Editing an antibody against a Ruminiclostridium acyl carrier-related protein

The target was an acyl carrier-related protein from a Ruminiclostridium peptide maturation system. The site was a mostly helical surface with adjoining loops, where hydrophobic and charged side chains lay side by side.

Target sequence: MDNLVSDNIKEGLLNIFNQRFNIDFTKWDKDYYTKNLLGEDIQLSARDLLYIYFDVKSQFNITIPQEEIANGKFSTFGGIFEIVLSQIKLRKIS

Starting antibody Fv: VH: QVQLVQSGAEVKKPGSSVKVSCKASGGTFNDLIIHWVRQAPGQGLEYLGYIVPVFGITNYNEKFKGRVTITADKSTSTAYMELSSLRSEDTAVYYCARMKIEKPNNEEMYWGQGTMVTVSS VL: DVVMTQSPLSLPVTLGQPASISCRSSQSLDDGYVEILLYWFQQRPGQSPRRLIYKVSIRDSGVPDRFSGSGSGTDFTLKISRVEAEDVGVYYCMQETRRSVTFGQGTKLEIK

Here is the predicted structure of the unmutated complex.
Amino acid sequence: MDNLVSDNIKEGLLNIFNQRFNIDFTKWDKDYYTKNLLGEDIQLSARDLLYIYFDVKSQFNITIPQEEIANGKFSTFGGIFEIVLSQIKLRKIS
Amino acid sequence: QVQLVQSGAEVKKPGSSVKVSCKASGGTFNDLIIHWVRQAPGQGLEYLGYIVPVFGITNYNEKFKGRVTITADKSTSTAYMELSSLRSEDTAVYYCARMKIEKPNNEEMYWGQGTMVTVSS
Amino acid sequence: DVVMTQSPLSLPVTLGQPASISCRSSQSLDDGYVEILLYWFQQRPGQSPRRLIYKVSIRDSGVPDRFSGSGSGTDFTLKISRVEAEDVGVYYCMQETRRSVTFGQGTKLEIK
């Protein structure tokens, strides 16, 4: 059950990057999880992060806490995955 | 109803700074990109930069690097543009514009009324 | 930076006739986005600018269908099928890539 949730989150995130930016992370080394989205390898912009922010909220029907953004989690694929997983778990408990 | 209201006209001396405000109402501030554009008398539009308030991250036109600072205060839903080391050629109307990004092919854009900044001795 | 060059800079048009404005970029606007971020703005005398077109060809809400945008690569066009008196003003293209946002120099549309 947790593996299905994690796989669905990963697939949803991969689709966002492909549809918005024509980025297929499945063709990357596995360390793409930790690469800074604004860094030299990926080179997205602040405007692009806002697109991802909206798509993530809509795709997974979640809120994104401001402290997660302030702590820098919304700067990598892995950080966004952790935010989504955390918010889905909170929704199921409440 | 979304509105952008800018601060009033300013007269400045060369070498000083100006800070123009742009208050957004009628919507969430965190879902916006706030653009800044200027227009000198009789001239075309010139892009200054933008801020994405939810991330606090800016992008500046390289021409103005070191002189322009764009900030946002989420608690008051207000963006600011500060231009330092003013020269006579900085005399212009300064506009803010907001863009709300929604689903694909559904974007909304609103402009402030403009703020005249006059730089003269 | 990407330079946007508009043609013509001055466009006198007879009322009711078509108008066409060209915008050329100094380099491809494809910087990894799925869509090209090319915009058209109208500024009527004494007013703030108004966006007409975004993503090359999508009209903003409330923009009459006599306005249309098209183009690809480095060449883009705004067309007005039948010019009306209210269309007087200056028209700007604008590009957005991940690295920069720049305006064309503007095209002043006048009624002959």

None of these antibodies was made or tested, so every structure and outcome here is a computed prediction. H: and L: mark heavy- and light-chain residues, target residues have no prefix, and numbering is sequential along each chain.

At the start, CDR-H2 lay against Ala46, Leu49, Leu50 and Tyr53, CDR-H3 touched Tyr51 and Phe54, and the light chain met Arg20, Arg47 and Asp48. Each variant was compared with its parent, the best design so far, and its edits were carried forward only if it was predicted to be better.

1. The H:Lys103→Asn variant's engagement with the target likely remained steady. The CDR-H3 lysine had hydrogen-bonded to Ser58, while asparagine found no lasting partner. That bond was apparently dispensable.

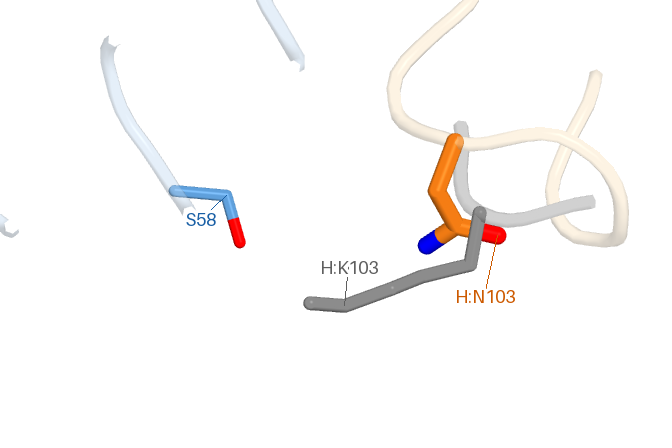
H:Lys103→Asn beside Ser58, with the old side chain in gray, the new one in orange and the target in blue. Here and below, any dashes link polar atoms that lie close in one sampled model; the discussion ignores those that don't recur across predictions.

2. Introducing L:Tyr33→Arg improved predicted binding. The CDR-L1 tyrosine had rested against Phe21 and Asp48 and hydrogen-bonded to the latter. Arginine formed a salt bridge with Asp48 and a hydrogen bond to Ser45, suggesting that a positive charge suited this acidic spot better than a neutral ring. This variant became the parent.

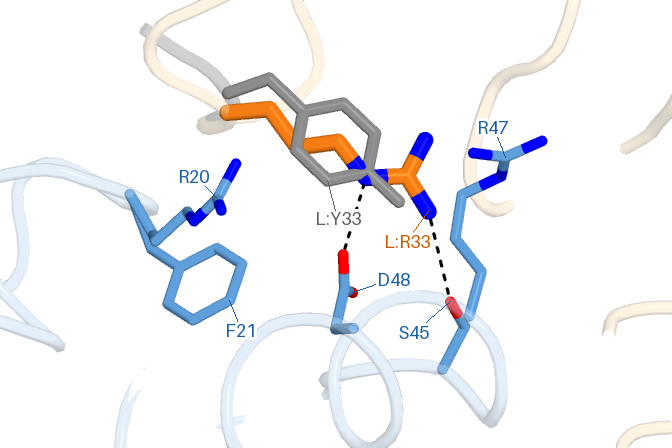
L:Tyr33→Arg with the target's Phe21, Ser45 and Asp48.

3. The model suggested that L:Arg33→Asn hindered recognition of the target. The short, neutral asparagine lost the links to Ser45 and Asp48 and only grazed Phe21. Polarity alone seemed a poor substitute for arginine's reach and charge.

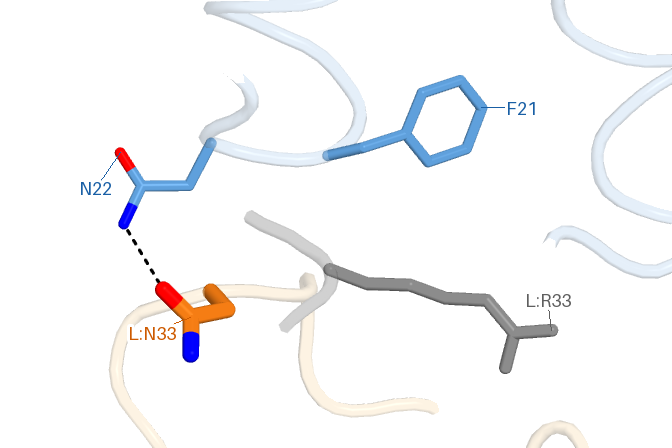
L:Arg33→Asn near Phe21 and Asn22, with the old binder overlaid on the new pose.

4. Checked in silico, L:Val34→Thr looked like a wash. Valine had nestled against the stretch from Gln19 to Asn22. Threonine exchanged that packing for hydrogen bonds to the backbone of Gln19 and Arg20, seemingly an even trade, and kept the main-chain bond with Arg20.

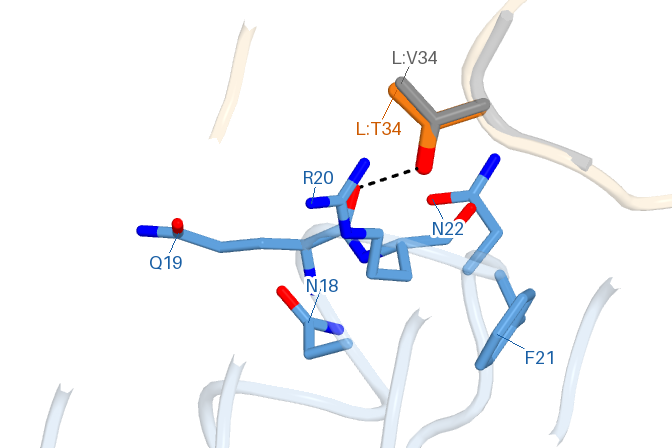
L:Val34→Thr alongside target residues Asn18 to Asn22.

5. With L:Gly32→Asn and L:Arg98→Glu, engagement with the target likely faded. L:Asn32, like the glycine, made only glancing contact. In CDR-L3, glutamate removed a salt bridge to Asp48 and brought negative charge toward an acidic region. That was a plausible cause, though the edits were not separated, and CDR-L1 also lost hydrogen bonds to Ser45 and Arg20.

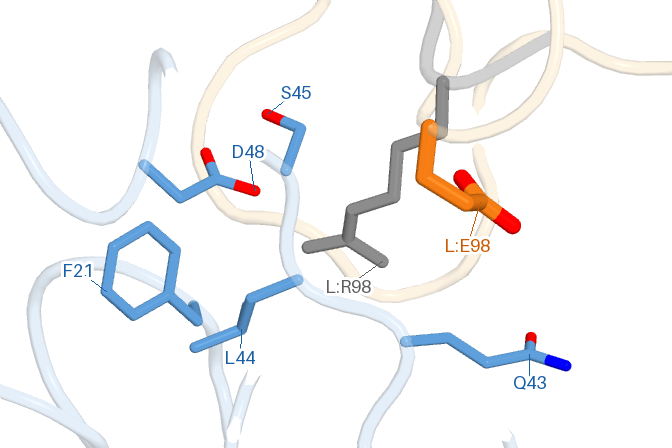
L:Arg98→Glu with the target's Gln43, Ser45 and Asp48.

6. Introducing H:Asp31→Met brought a decline in predicted binding. In this parent, the CDR-H1 aspartate formed a salt bridge with Lys57. Methionine leaned on Tyr53 instead, which perhaps did not repay the lost charge pair and the packing lost elsewhere.

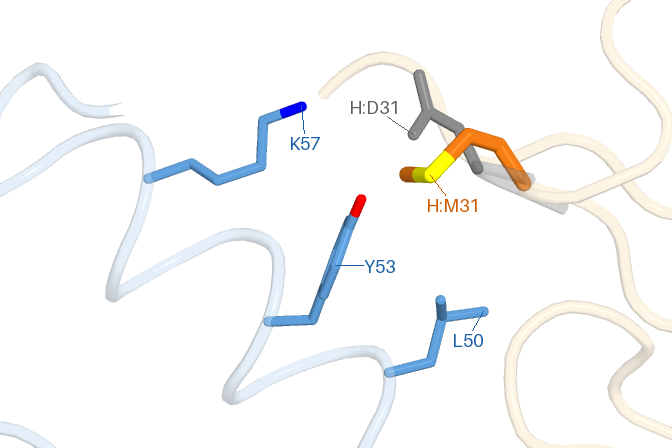
H:Asp31→Met with the target's Leu50, Tyr53 and Lys57.

7. The model suggested that H:Tyr50→Val severely hindered recognition. The CDR-H2 tyrosine had sat against Ala46, whereas valine had no steady contact with the target. New contacts elsewhere, including a salt bridge from H:Glu107 to Arg47, did not compensate.

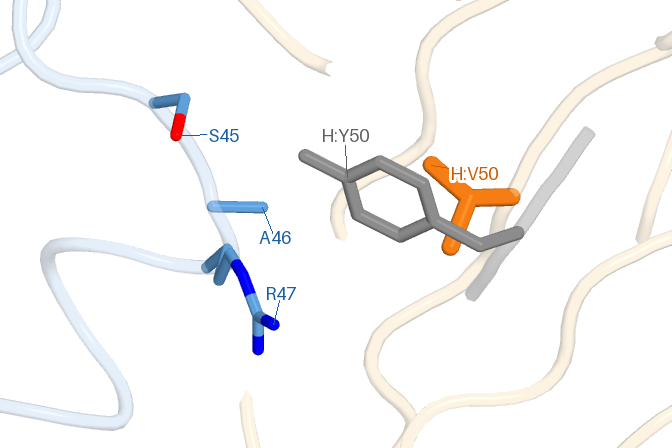
H:Tyr50→Val beside the target's Ser45, Ala46 and Arg47.

8. In silico, H:Tyr50→Ala looked like a downgrade. Alanine also lost the contact with Ala46, so this position probably needed a large side chain to reach the target. The contacts did not explain why valine had fared worse.

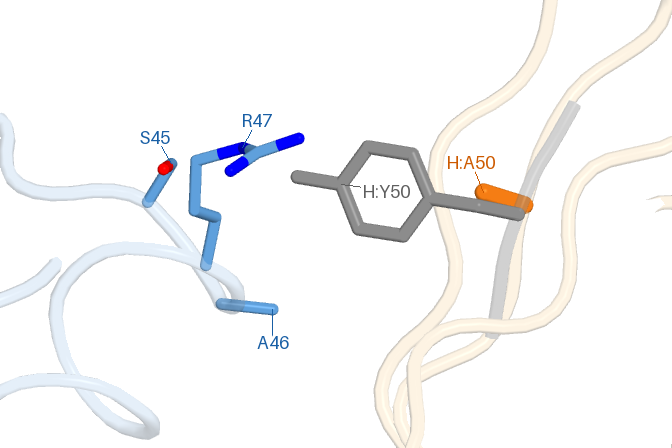
H:Tyr50→Ala beside the target's Ser45, Ala46 and Arg47.

9. The H:Phe55→Trp variant's engagement likely weakened. Phenylalanine had fitted against Leu49, Tyr53, Ile69 and Phe74. Tryptophan kept those partners, added Ala46 and Leu50, and hydrogen-bonded to the Ala46 backbone. However, neighboring H:Val54 lost Tyr53, and L:Arg33 came close to the like-charged Arg47. The larger ring may have gained its contacts at the expense of the overall fit.

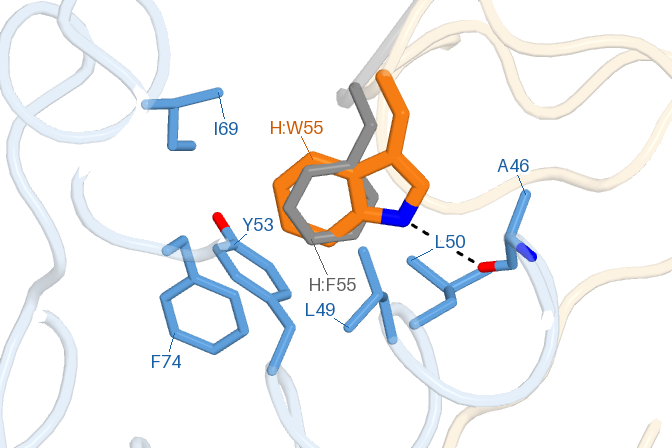
H:Phe55→Trp among the target's Ala46, Leu49, Leu50, Tyr53, Ile69 and Phe74.

10. Introducing H:Ile57→Leu gave an improvement in computed binding. Both side chains touched Ala46 from CDR-H2, so the contacts offered no clear explanation. Leucine branches farther from the backbone and may have fitted the surface more comfortably. The edit was carried forward.

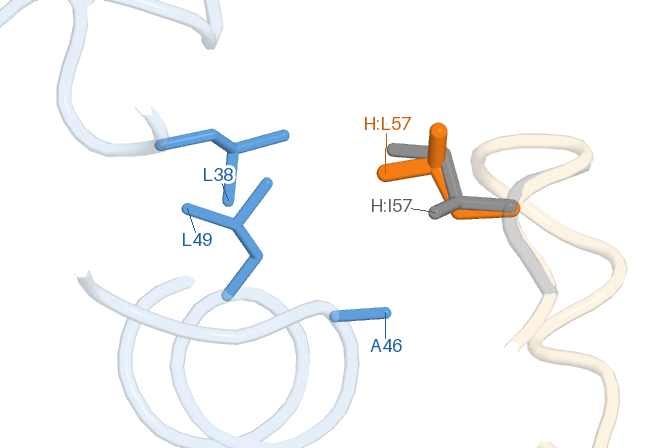
H:Ile57→Leu with the target's Leu38, Ala46 and Leu49.

11. According to the model, H:Phe55→Ile with H:Pro104→Tyr greatly impaired recognition. Isoleucine touched Leu49 and Leu50 but no longer reached Tyr53, Ile69 or Phe74. In CDR-H3, proline had rested on Phe54, while tyrosine made no stable contact. Either loss of hydrophobic packing could have contributed.

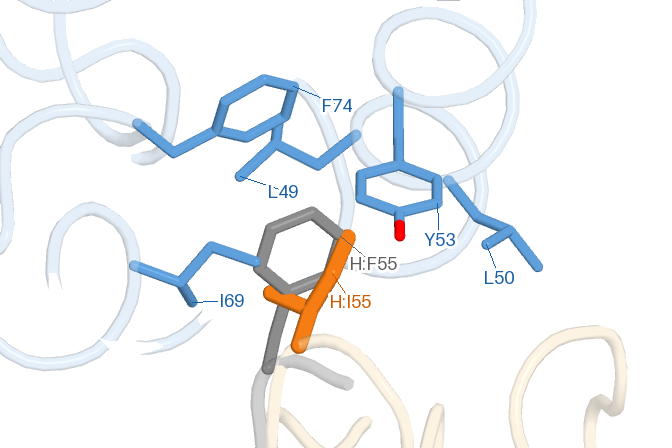
H:Phe55→Ile among the target's Leu49, Leu50, Tyr53, Ile69 and Phe74.

12. Checked computationally, H:Val54→Ile with L:Arg33→His looked like a step down. Isoleucine kept Tyr53 and added Ile69. Histidine, shorter than arginine and mostly uncharged, settled against Phe21 without the bonds to Ser45 and Asp48. The parallel with variant 3 pointed toward the arginine's loss, although the isoleucine was never tried alone.

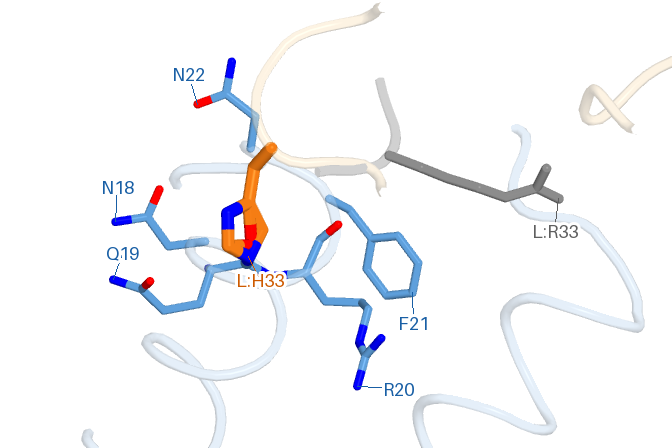
L:Arg33→His near Asn18 to Asn22, with the old binder overlaid on the new pose.

13. With H:Met99→Glu and L:Glu35→Asp, engagement likely intensified. The CDR-H3 methionine had only brushed Arg47, whereas glutamate formed a salt bridge with it. L:Asp35 just grazed Arg20, where L:Glu35 had made no steady contact, and the heavy chain gained packing against Leu50 and Phe54. The new charge pair was a plausible explanation, but neither edit was isolated. Both passed into the new parent.

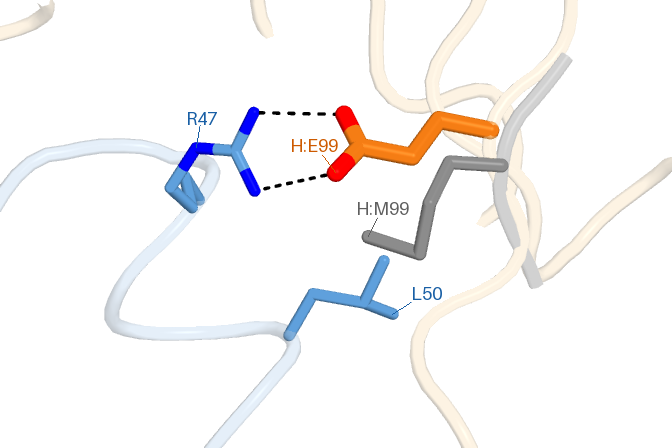
H:Met99→Glu with the target's Arg47 and Leu50.

14. Introducing H:Val54→Phe and L:Glu96→Tyr produced a steep decline in predicted binding. Phenylalanine reached Gln66 and Ile69 as well as Tyr53, but H:Phe55 lost its own contact with Tyr53. The CDR-L3 tyrosine still lay against Arg47 but could not replace glutamate's salt bridge. Crowding, the missing charge or both may have been responsible.

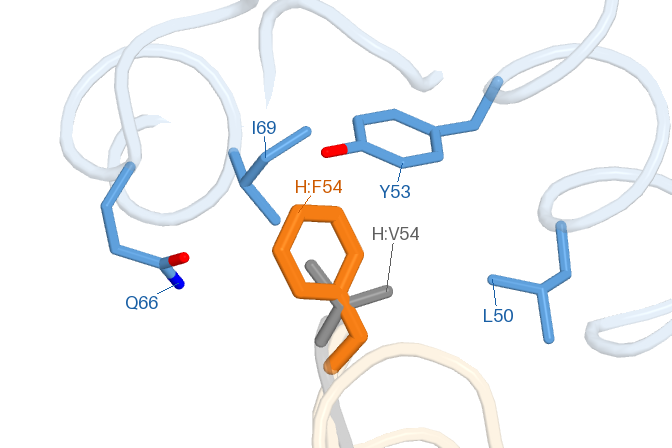
H:Val54→Phe with the target's Tyr53, Gln66 and Ile69.

15. The model suggested that L:Val34→Pro with L:Arg98→His left recognition about the same. Proline, which has no backbone NH, lost the main-chain bond with Arg20 but lay against Arg20, Phe21 and Asn22. Histidine gave up Leu44 and the Asp48 salt bridge. Meanwhile, L:Arg99 gained hydrogen bonds to the backbone of Leu38 and Leu44, possibly offsetting those losses.

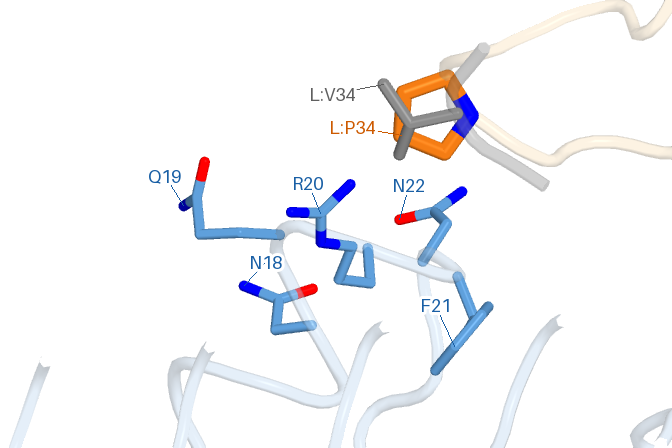
L:Val34→Pro alongside target residues Asn18 to Asn22.

16. In silico, L:Val34→Ile looked like an even swap. Isoleucine preserved the backbone bond and packing with Arg20 and touched Asn22 in place of Gln19. Its extra carbon brought no apparent benefit.

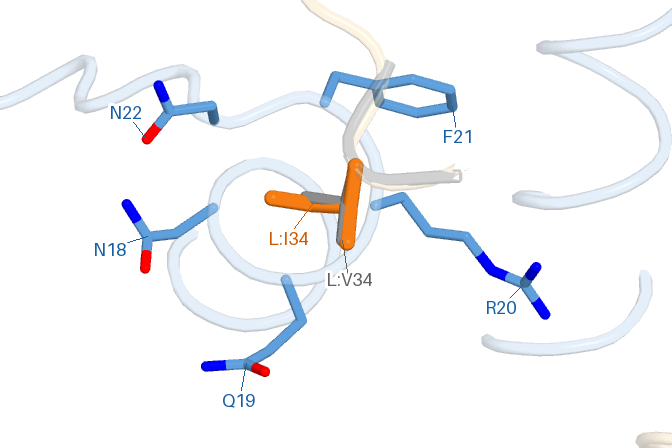
L:Val34→Ile alongside target residues Asn18 to Asn22.

17. The H:Asp31→Tyr variant's engagement likely held level. In this parent, aspartate rested against Phe54, so the Lys57 salt bridge lost in variant 6 was apparently not at stake. Tyrosine kept Phe54 and added Tyr53, but H:Val54 lost Tyr53 and L:Arg98 lost Leu44, perhaps canceling the gain.

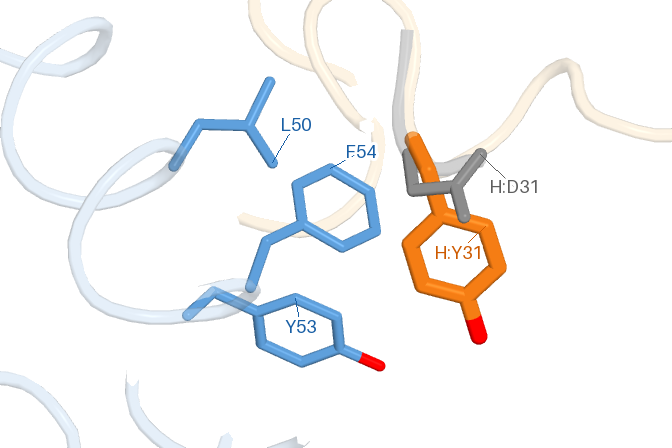
H:Asp31→Tyr with the target's Leu50, Tyr53 and Phe54.

18. Introducing L:Val34→Glu gave no real shift in predicted binding. Glutamate kept the backbone bond and packing with Arg20 but formed no salt bridge with it. Simply placing an opposite charge nearby did not seem to be enough.

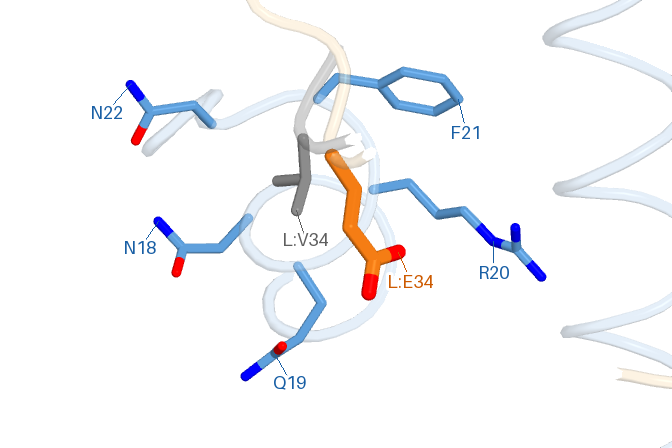
L:Val34→Glu alongside target residues Asn18 to Asn22.

The best design overall was variant 13, which carried L:Tyr33→Arg, H:Ile57→Leu, H:Met99→Glu and L:Glu35→Asp. It was predicted to bind far better than the starting antibody, and its interface was modeled with confidence.

Final sequence: VH: QVQLVQSGAEVKKPGSSVKVSCKASGGTFNDLIIHWVRQAPGQGLEYLGYIVPVFGLTNYNEKFKGRVTITADKSTSTAYMELSSLRSEDTAVYYCAREKIEKPNNEEMYWGQGTMVTVSS VL: DVVMTQSPLSLPVTLGQPASISCRSSQSLDDGRVDILLYWFQQRPGQSPRRLIYKVSIRDSGVPDRFSGSGSGTDFTLKISRVEAEDVGVYYCMQETRRSVTFGQGTKLEIK

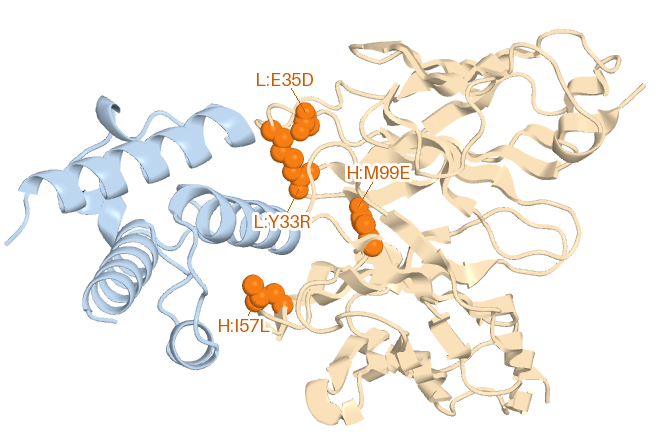
The whole final complex, with the target in pale blue, the binder in pale orange and the side chains that differ from the start as orange spheres.

The predictions favored a binder that matched the adjacent charges of Arg47 and Asp48. For Asp48, that meant a long, positive side chain at L:33, where arginine outperformed tyrosine and asparagine. L:Arg98 supplied a second salt bridge, though one paired variant lost it at no net cost. Arg47 was met by the acidic H:Glu99 and L:Glu96, whose individual contributions remained uncertain.

On the hydrophobic face, the predictions favored a closely fitted CDR-H2: a large ring at H:Tyr50 against Ala46, leucine at H:57 against Leu38 and Ala46, and phenylalanine at H:55 among Leu49, Leu50, Tyr53, Ile69 and Phe74. H:Ile33, H:Val52 and H:Ile101 added nonpolar packing but were never varied. L:34 was permissive, accepting polar, acidic and hydrophobic side chains.

The changes to avoid were shrinking H:Tyr50, enlarging H:Phe55, removing the charge of L:Arg33 and placing methionine at H:31. Paired edits also cast doubt on shrinking H:Phe55, adding bulk at H:Val54, neutralizing L:Glu96 and reversing the charge of L:Arg98. Overall, the predictions favored well-placed charges and side chains sized to the surface over simply adding contacts.